Researcher: The target is a DUF6514 family protein from an uncultured Oscillibacter species: MSGNDAHSSGHTYQYELYQMASAGSSSPYGILGRERLGGAWATVAVIAAFSDNREAVMRLAEKCTDLQLSPGQLLDVVSDFIAQESMDAPSRRKRGTQ

The starting binder is an antibody Fv, numbered sequentially along each chain: VH: EVQLVESGGGLVKPGGSLRLSCAASGFTFRKYIMNWVRQAPGKGLEWVSYIDLDGDTTYYADTVKGRFTISRDNAKNSLYLQMNSLRAEDTAVYYCARRRSSDVVWGQGTTVTVSS VL: DIVMTQSPDSLAVSLGERATINCKSSQSLDLPPLGISILTWFQQKPGQPPKLLIYWASNRASGVPDRFSGSGSGTDFTLTISSLQAEDVAVYYCQNTGPGSQTFGQGTKLEIK

Predicted complex (target, then binder):
Amino acid sequence: MSGNDAHSSGHTYQYELYQMASAGSSSPYGILGRERLGGAWATVAVIAAFSDNREAVMRLAEKCTDLQLSPGQLLDVVSDFIAQESMDAPSRRKRGTQ
Amino acid sequence: EVQLVESGGGLVKPGGSLRLSCAASGFTFRKYIMNWVRQAPGKGLEWVSYIDLDGDTTYYADTVKGRFTISRDNAKNSLYLQMNSLRAEDTAVYYCARRRSSDVVWGQGTTVTVSS
Amino acid sequence: DIVMTQSPDSLAVSLGERATINCKSSQSLDLPPLGISILTWFQQKPGQPPKLLIYWASNRASGVPDRFSGSGSGTDFTLTISSLQAEDVAVYYCQNTGPGSQTFGQGTKLEIK
Repeated sequence: MSGNDAHSSGHTYQYELYQMASAGSSSPYGILGRERLGGAWATVAVIAAFSDNREAVMRLAEKCTDLQLSPGQLLDVVSDFIAQESMDAPSRRKRGTQ
Repeated sequence: EVQLVESGGGLVKPGGSLRLSCAASGFTFRKYIMNWVRQAPGKGLEWVSYIDLDGDTTYYADTVKGRFTISRDNAKNSLYLQMNSLRAEDTAVYYCARRRSSDVVWGQGTTVTVSS
Repeated sequence: DIVMTQSPDSLAVSLGERATINCKSSQSLDLPPLGISILTWFQQKPGQPPKLLIYWASNRASGVPDRFSGSGSGTDFTLTISSLQAEDVAVYYCQNTGPGSQTFGQGTKLEIK
């Protein structure tokens, strides 16, 4: 199979950063999931407005695409992400000086 | 055939150290949050530590902070717990658990005994 | 750490009758963006690792019988076994899998009366 299909058409699912233009949320970033159906991509999952960390959500979307995450599992993955974000504040580095 | 196999348990004196390992197979290890959970003989479950997908974020129970260090090697599908300054109350079966909200899988455990 | 408190510590229930176990967290376990509560229930039989029963407060895990149900939100959660069977004799744990530490309740031992 050609290299083009190894990325785009070898994938059944794609995930990307999502942000609604009208959202006034302090946590505006979410994830949109697409499925390839008959040579076209259709949106099959959206979880909106769950994070204020654009780069972290972009990295999560890239990982979901690389892992070919099923859309039915997206909520699991996002709930774990949100829980992890809530736990991040005090532990950026080793606590040797505390 | 999802498997988590803990190893490295044993008998150690108070103040000693042990390193536990958990070997993962049958699933894509790097996409799961991992936990260590322990259970003292005849007692309840006690969460010990948490590590995110990349190892960038870790959390510890207050009872082990400063003494235990969780780490992972995604290339080797392995989770680790370095335990220092061990105390009698650290005696327990130690489980690794892979976690996704709707799908939690446990290993069979490895026994740590801290005894003078 | 978030404190998880179960009640009762032990419970005896006749076969076929309803068993109710409560779990209270010291902080809310709700994830408002998703409309779920990150509270998990486990069953543990002697000599075995725990088994997942309920996730997100009210969702049964695959293979878990219909007689198990979970409810609640915020800081107050309940596990209900609608008609106790002999194989349900075990220790039951709730766990915070939401914001903060991933702590467990102290466990509830369920026995047949």

Where does it sit?

Modeller: On a mostly helical surface from target K63 to D88, together with I47 to F50. Heavy-chain R99 forms a salt bridge with target D80, and heavy-chain D54 forms one with target K63. Light-chain L34 rests against a largely hydrophobic patch of target L75, V78, S79 and I82. These structures and all the binding outcomes, however plausible, are computed rather than measured.

Researcher: What happens with heavy-chain T57P/S101V and light-chain Q102H?

Modeller: Predicted binding is much weaker than for the start. Heavy-chain S101 originally brushes target D76, S79 and D80, heavy-chain T57 grazes Q84, and light-chain Q102 has no stable contact. The candidate has no reliable pose. Valine may suit those polar neighbours poorly, or proline may distort CDR-H2.

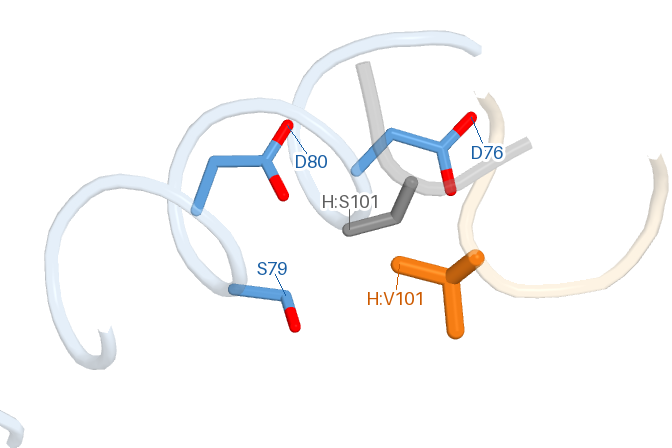
Heavy-chain S101V near target D76, S79 and D80, with the old side chain gray, the new one orange and target residues blue. Only one of the repeated predictions is pictured each time, with dashes for its possible hydrogen bonds; the text counts only contacts that most of the models share.

Researcher: And heavy-chain Y50I/S101N with light-chain T97V?

Modeller: Predicted binding is about the same, so the start remains the current lead. Heavy-chain N101 hydrogen-bonds to target S79 and D80, while heavy-chain I50 loses tyrosine's faint contact with Q84. Light-chain V97 now just reaches target D80, and light-chain P99 settles against Q84. The added contacts bring no clear net benefit.

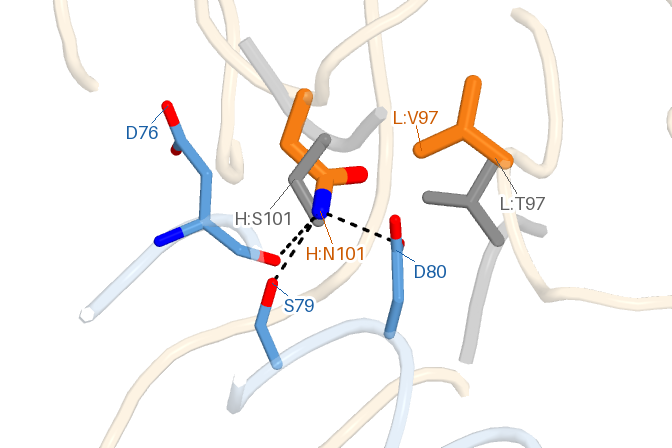
Heavy-chain S101N and light-chain T97V beside target D76, S79 and D80.

Researcher: What about heavy-chain K31L with light-chain P33I?

Modeller: This leaves predicted binding essentially unchanged. In CDR-H1, leucine keeps lysine's contact with target L67 and adds Q68 and L69. In CDR-L1, isoleucine lies against target F50 as proline does. Neither mutation is kept.

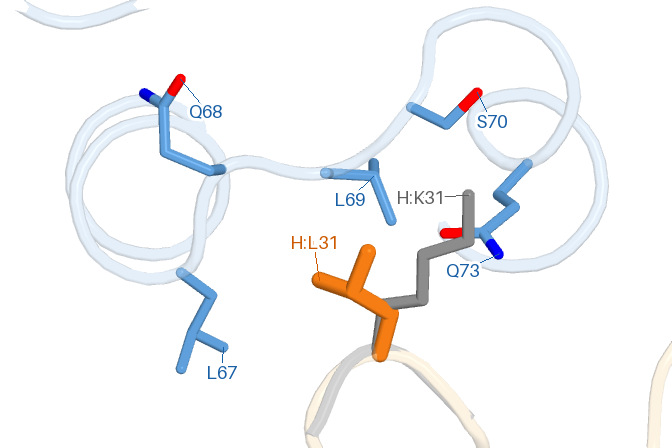
Heavy-chain K31L near target L67, Q68 and L69, with the old binder overlaid on the new pose.

Researcher: Heavy-chain Y50N/R99I with light-chain G100E?

Modeller: That candidate is predicted to bind worse, and its placement is uncertain. Isoleucine cannot reproduce the salt bridge from CDR-H3 to target D80, which is a plausible cause. Heavy-chain Y50 and light-chain G100 only skim target Q84 and M87, respectively, though their replacements could also contribute.

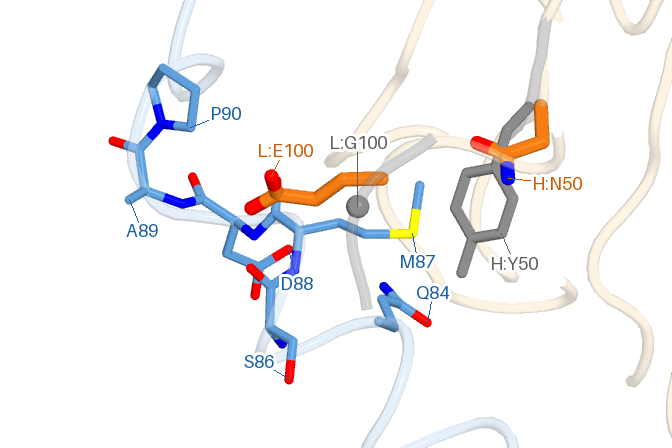
Light-chain G100E and heavy-chain Y50N, overlaid on the earlier pose near target Q84, M87 and D88.

Researcher: How does heavy-chain D52S/R100G fare?

Modeller: Predicted binding is weaker, with no dependable pose. Heavy-chain D52 has no consistent contact in the current lead, but R100 lies along target Q73 and D76. Glycine removes that side chain and may loosen CDR-H3.

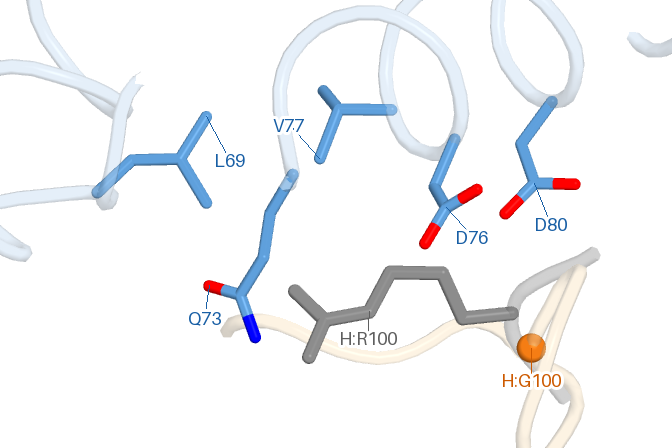
Heavy-chain R100G, overlaid on the earlier pose near target Q73 and D76.

Researcher: And heavy-chain D52S/S101V with light-chain I38K?

Modeller: It is predicted to bind worse and cannot be placed reliably. Valine again removes a hydroxyl beside the target's aspartates, while lysine puts a charge where light-chain I38 grazes target S79. Either might be unfavorable.

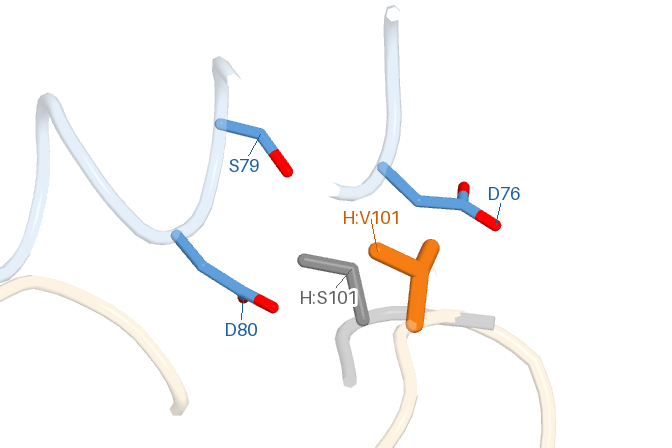
Heavy-chain S101V, overlaid on the earlier pose beside target D76, S79 and D80.

Researcher: What about heavy-chain L53F/R100L with light-chain I38T?

Modeller: This candidate is predicted to bind better and becomes the current lead. In CDR-H2, L53 hardly reaches target K63, whereas phenylalanine packs against L67 and V77. Heavy-chain L100 retains the packing with target Q73 but not D76, and the heavy-chain K31 backbone gains a hydrogen bond to Q73. Light-chain T38 loses the faint contact with target S79. Burying an aromatic ring against hydrophobic residues could explain the gain, but no mutation is tested alone.

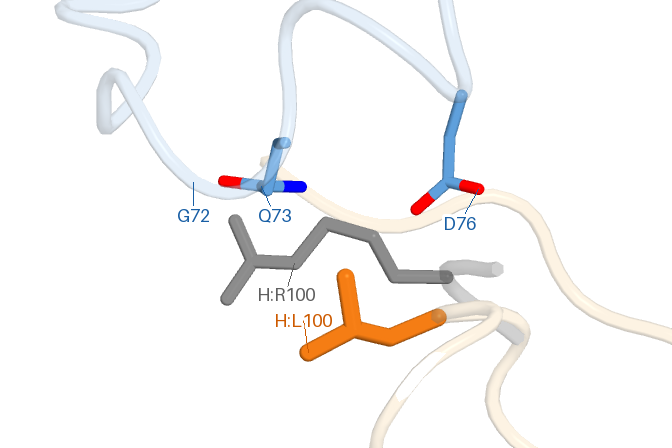
Heavy-chain R100L near target G72, Q73 and D76, with the old binder overlaid on the new pose.

Researcher: From there, what does heavy-chain Y32L/I33L/R99K do?

Modeller: It makes predicted binding weaker. Heavy-chain R99 bridges both target D76 and D80 in the current lead, while lysine reaches only D80, perhaps because it lacks arginine's broad, forked tip. Heavy-chain L32 loses most of tyrosine's packing with target Q73, and L33 adds only glancing contacts. A salt bridge from heavy-chain D52 to target K63 also disappears, as does light-chain P99's packing with target D80.

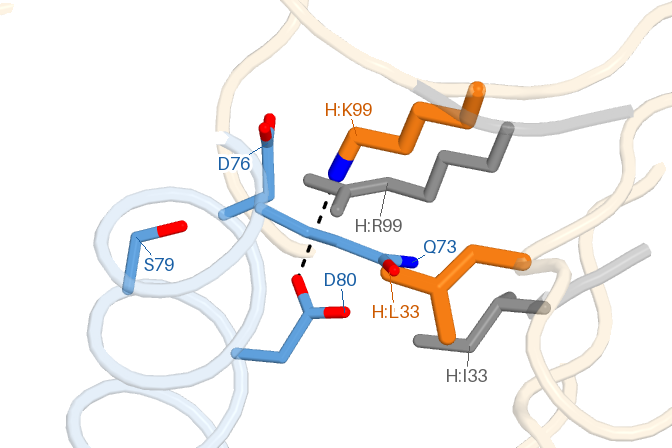
Heavy-chain R99K/I33L beside target Q73, D76 and D80.

Researcher: And heavy-chain I33L/R99N/S101V?

Modeller: Predicted binding is far weaker, and no trustworthy pose emerges. Heavy-chain I33 is marginal to the interface, but R99 pairs with both target aspartates, and S101 now hydrogen-bonds to target D76 through its backbone and side chain. Removing the charge and hydroxyl together probably undermines that network.

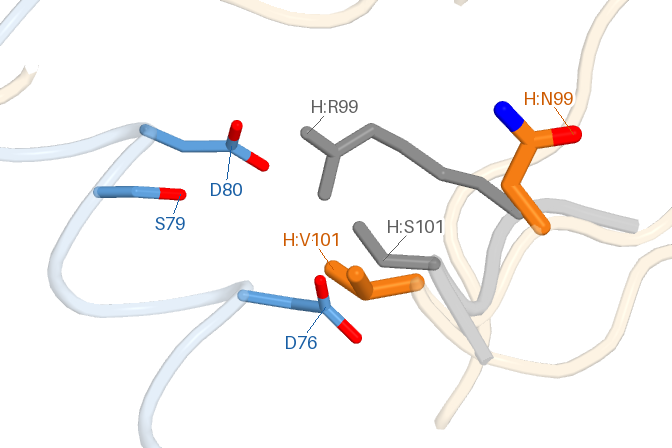
Heavy-chain S101V/R99N, overlaid on the earlier pose near target D76, S79 and D80.

Researcher: Heavy-chain R30K/Y32R/I33L?

Modeller: These CDR-H1 mutations give weaker predicted binding. Position 30 stays peripheral, near target L67, and L33 packs more closely with target D80, but R32 only grazes target Q73 where tyrosine packs. The backbone hydrogen bonds from heavy-chain K31 to target Q73 and heavy-chain S101 to target D76 are lost, suggesting that the loops sit less well.

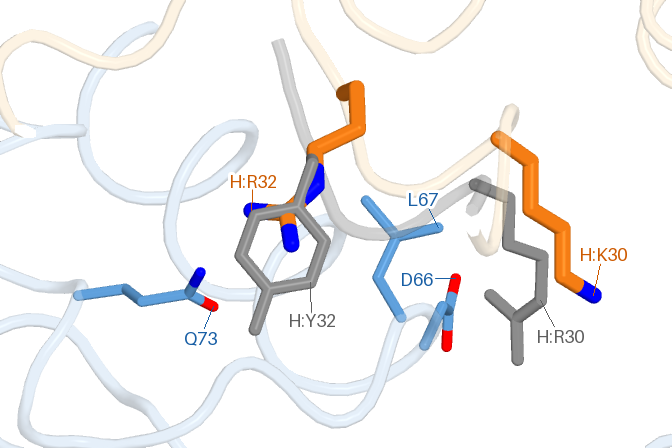
Heavy-chain Y32R/R30K near target D66, L67 and Q73.

Researcher: What follows from heavy-chain R99Q with light-chain L34K?

Modeller: The candidate is predicted to bind much worse, with no credible placement. Neutral glutamine cannot form the salt bridges to target D76 and D80, and lysine would bring a charge into the patch around target L75, V78 and I82. Both could hurt.

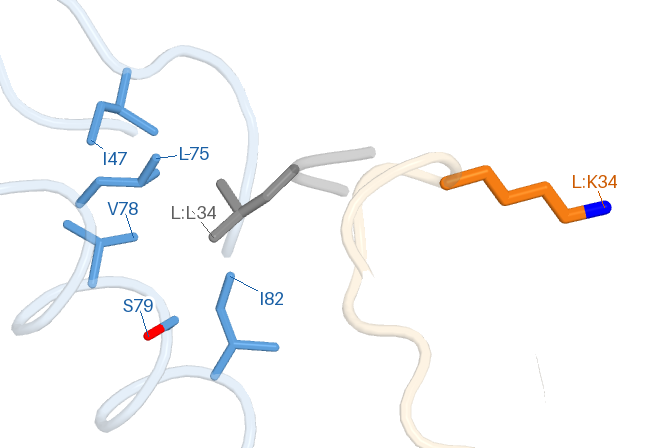
Light-chain L34K, overlaid on the earlier pose near target L75, V78 and I82.

Researcher: And heavy-chain L100S with light-chain L31I?

Modeller: Predicted binding is much weaker. In the current lead, these leucines rest against target Q73 and S79, respectively. Serine offers less packing surface and isoleucine branches closer to the backbone, but the new pose is too uncertain to show which matters.

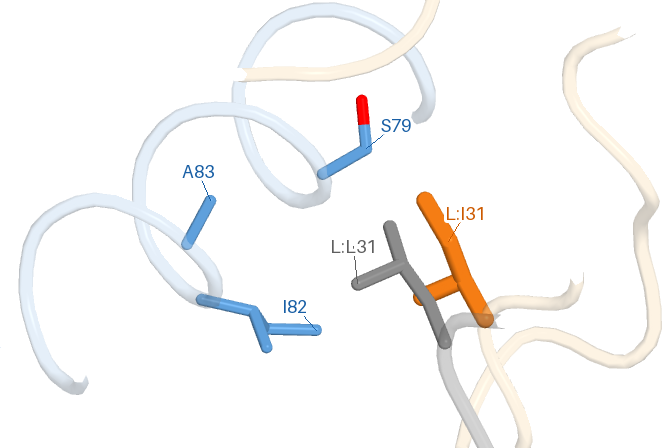
Light-chain L31I beside target S79, I82 and A83.

Researcher: How about heavy-chain Y32T with light-chain P33F?

Modeller: It is predicted to bind far worse and has no convincing pose. Threonine removes the ring lying against target Q73. Light-chain P33 meets target F50 and I82, and since isoleucine appears tolerated there earlier, phenylalanine's bulk is a likelier problem than the loss of proline.

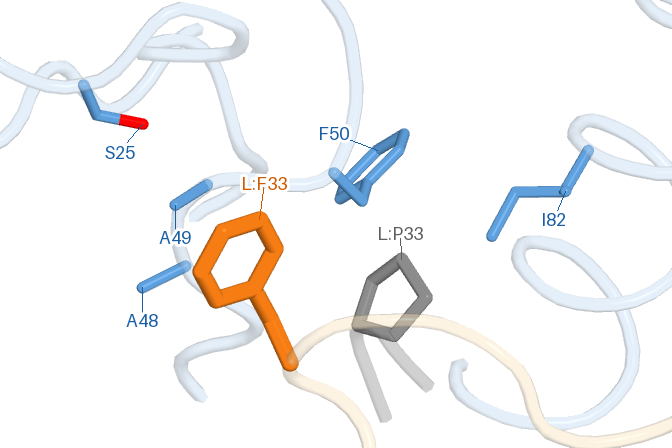
Light-chain P33F near target A49, F50 and I82.

Researcher: Heavy-chain R30L/T57Y?

Modeller: Predicted binding hardly moves, and the current lead stays. Heavy-chain Y57 turns a glancing contact with target Q84 into packing, while position 30 still only skims target L67. Extra contact at this edge seems to offer little.

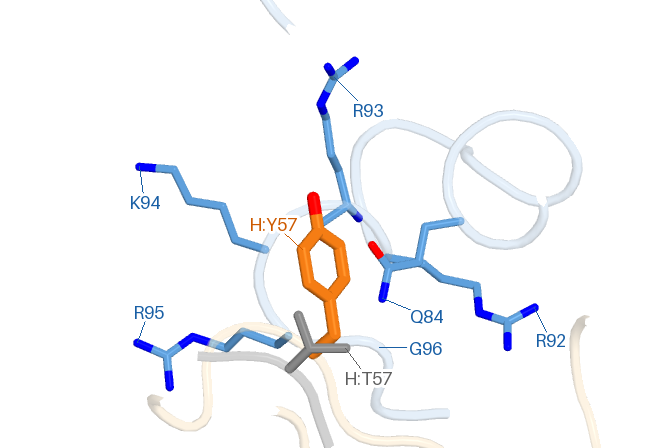
Heavy-chain T57Y near target Q84 and R92 to G96.

Researcher: What about heavy-chain I33S with light-chain T97V?

Modeller: Predicted binding is stronger, and both mutations join the current lead. The contacts do not explain why: heavy-chain position 33 grazes target D80 before and after, and light-chain position 97 has no persistent contact in either design.

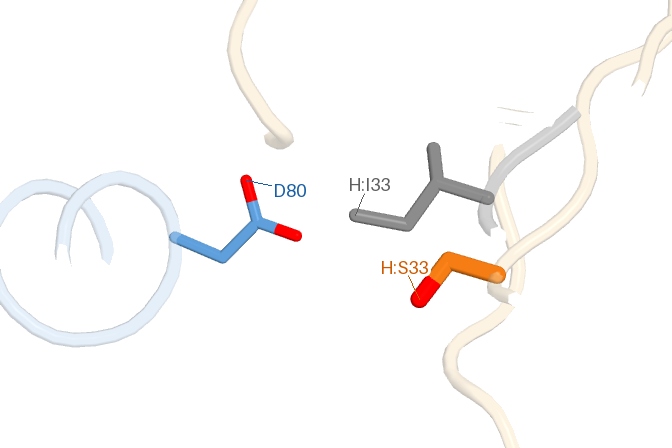
Heavy-chain I33S beside target D80.

Researcher: And heavy-chain L100D with light-chain L34S?

Modeller: That candidate is predicted to bind much worse and cannot be positioned with confidence. Aspartate replaces the leucine against target Q73 and may be repelled by nearby D76. Serine is probably too small and polar to cover target L75, V78 and I82 as light-chain L34 does.

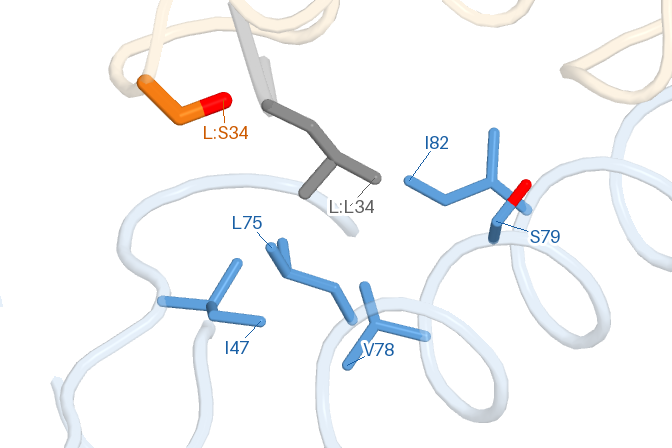
Light-chain L34S near target L75, V78, S79 and I82.

Researcher: Heavy-chain T57S with light-chain L34M?

Modeller: This one is predicted to bind better and becomes the current lead. Light-chain M34 keeps target L75, V78 and S79 and trades I82 for I47, perhaps because its flexible hydrophobic chain reaches further. Heavy-chain S57 grazes target Q84 as threonine does, while heavy-chain R99 gains packing and a renewed salt bridge with target D76. The two mutations' contributions cannot be separated.

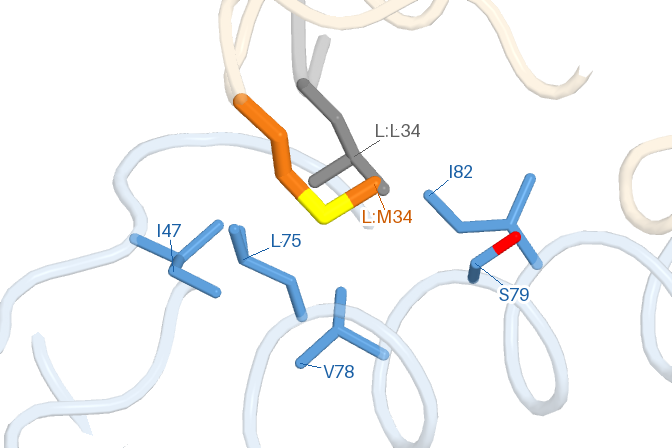
Light-chain L34M near target I47, L75, V78 and S79.

Researcher: What does heavy-chain F53I with light-chain G100F do?

Modeller: Predicted binding is weaker. Heavy-chain F53 now covers target K63, L67 and V77, whereas isoleucine keeps only L67. Light-chain F100 packs against target A83 and M87, which glycine scarcely reaches, but heavy-chain Y50 loses its packing with target D80. The new CDR-L3 contacts apparently do not offset the losses.

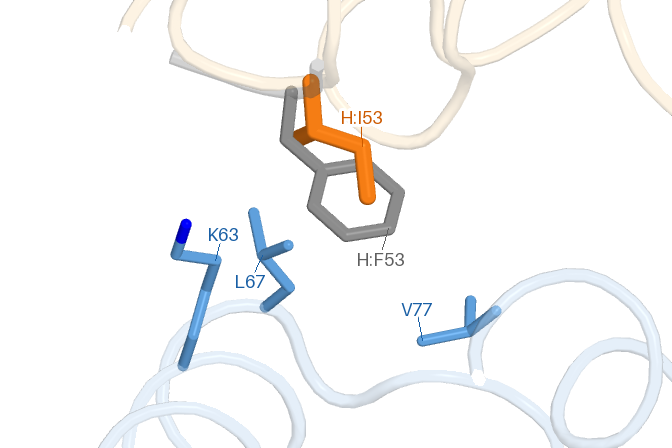
Heavy-chain F53I beside target K63, L67 and V77.

Researcher: Which design is best overall?

Modeller: The one carrying heavy-chain I33S/L53F/T57S/R100L and light-chain L34M/I38T/T97V. It is predicted to bind far better than the start, with moderate confidence in the modelled interface. Its sequence is: VH: EVQLVESGGGLVKPGGSLRLSCAASGFTFRKYSMNWVRQAPGKGLEWVSYIDFDGDSTYYADTVKGRFTISRDNAKNSLYLQMNSLRAEDTAVYYCARRLSSDVVWGQGTTVTVSS VL: DIVMTQSPDSLAVSLGERATINCKSSQSLDLPPMGISTLTWFQQKPGQPPKLLIYWASNRASGVPDRFSGSGSGTDFTLTISSLQAEDVAVYYCQNVGPGSQTFGQGTKLEIK

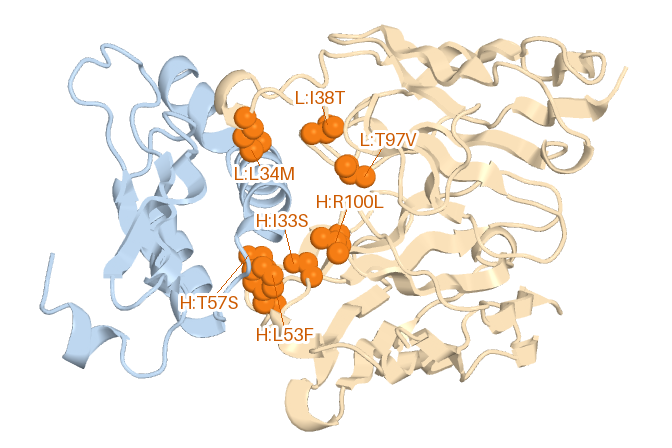
The whole final complex, with the target pale blue, the binder pale orange and side chains that differ from the start as orange spheres.

Researcher: So what does this target want from a binder?

Modeller: The predictions favor a polar centre flanked by hydrophobic packing, although each preference is inferred from grouped mutations. At the centre, target D76 and D80 suit arginine at heavy-chain 99, supported by hydrogen bonds from heavy-chain S101 and Y50. On one side, target L67 and V77 suit an aromatic ring at heavy-chain 53, with D54 next to it pairing with target K63. Target Q73 suits tyrosine at heavy-chain 32 and a substantial aliphatic surface at heavy-chain 100. On the other side, target I47, L75 and V78 suit a flexible hydrophobic residue such as methionine at light-chain 34.

The predictions disfavor replacing heavy-chain R99 or Y32, valine at heavy-chain 101, and glycine, serine or aspartate at heavy-chain 100. They also argue against charged or small polar residues at light-chain 34 and a bulky ring at light-chain 33.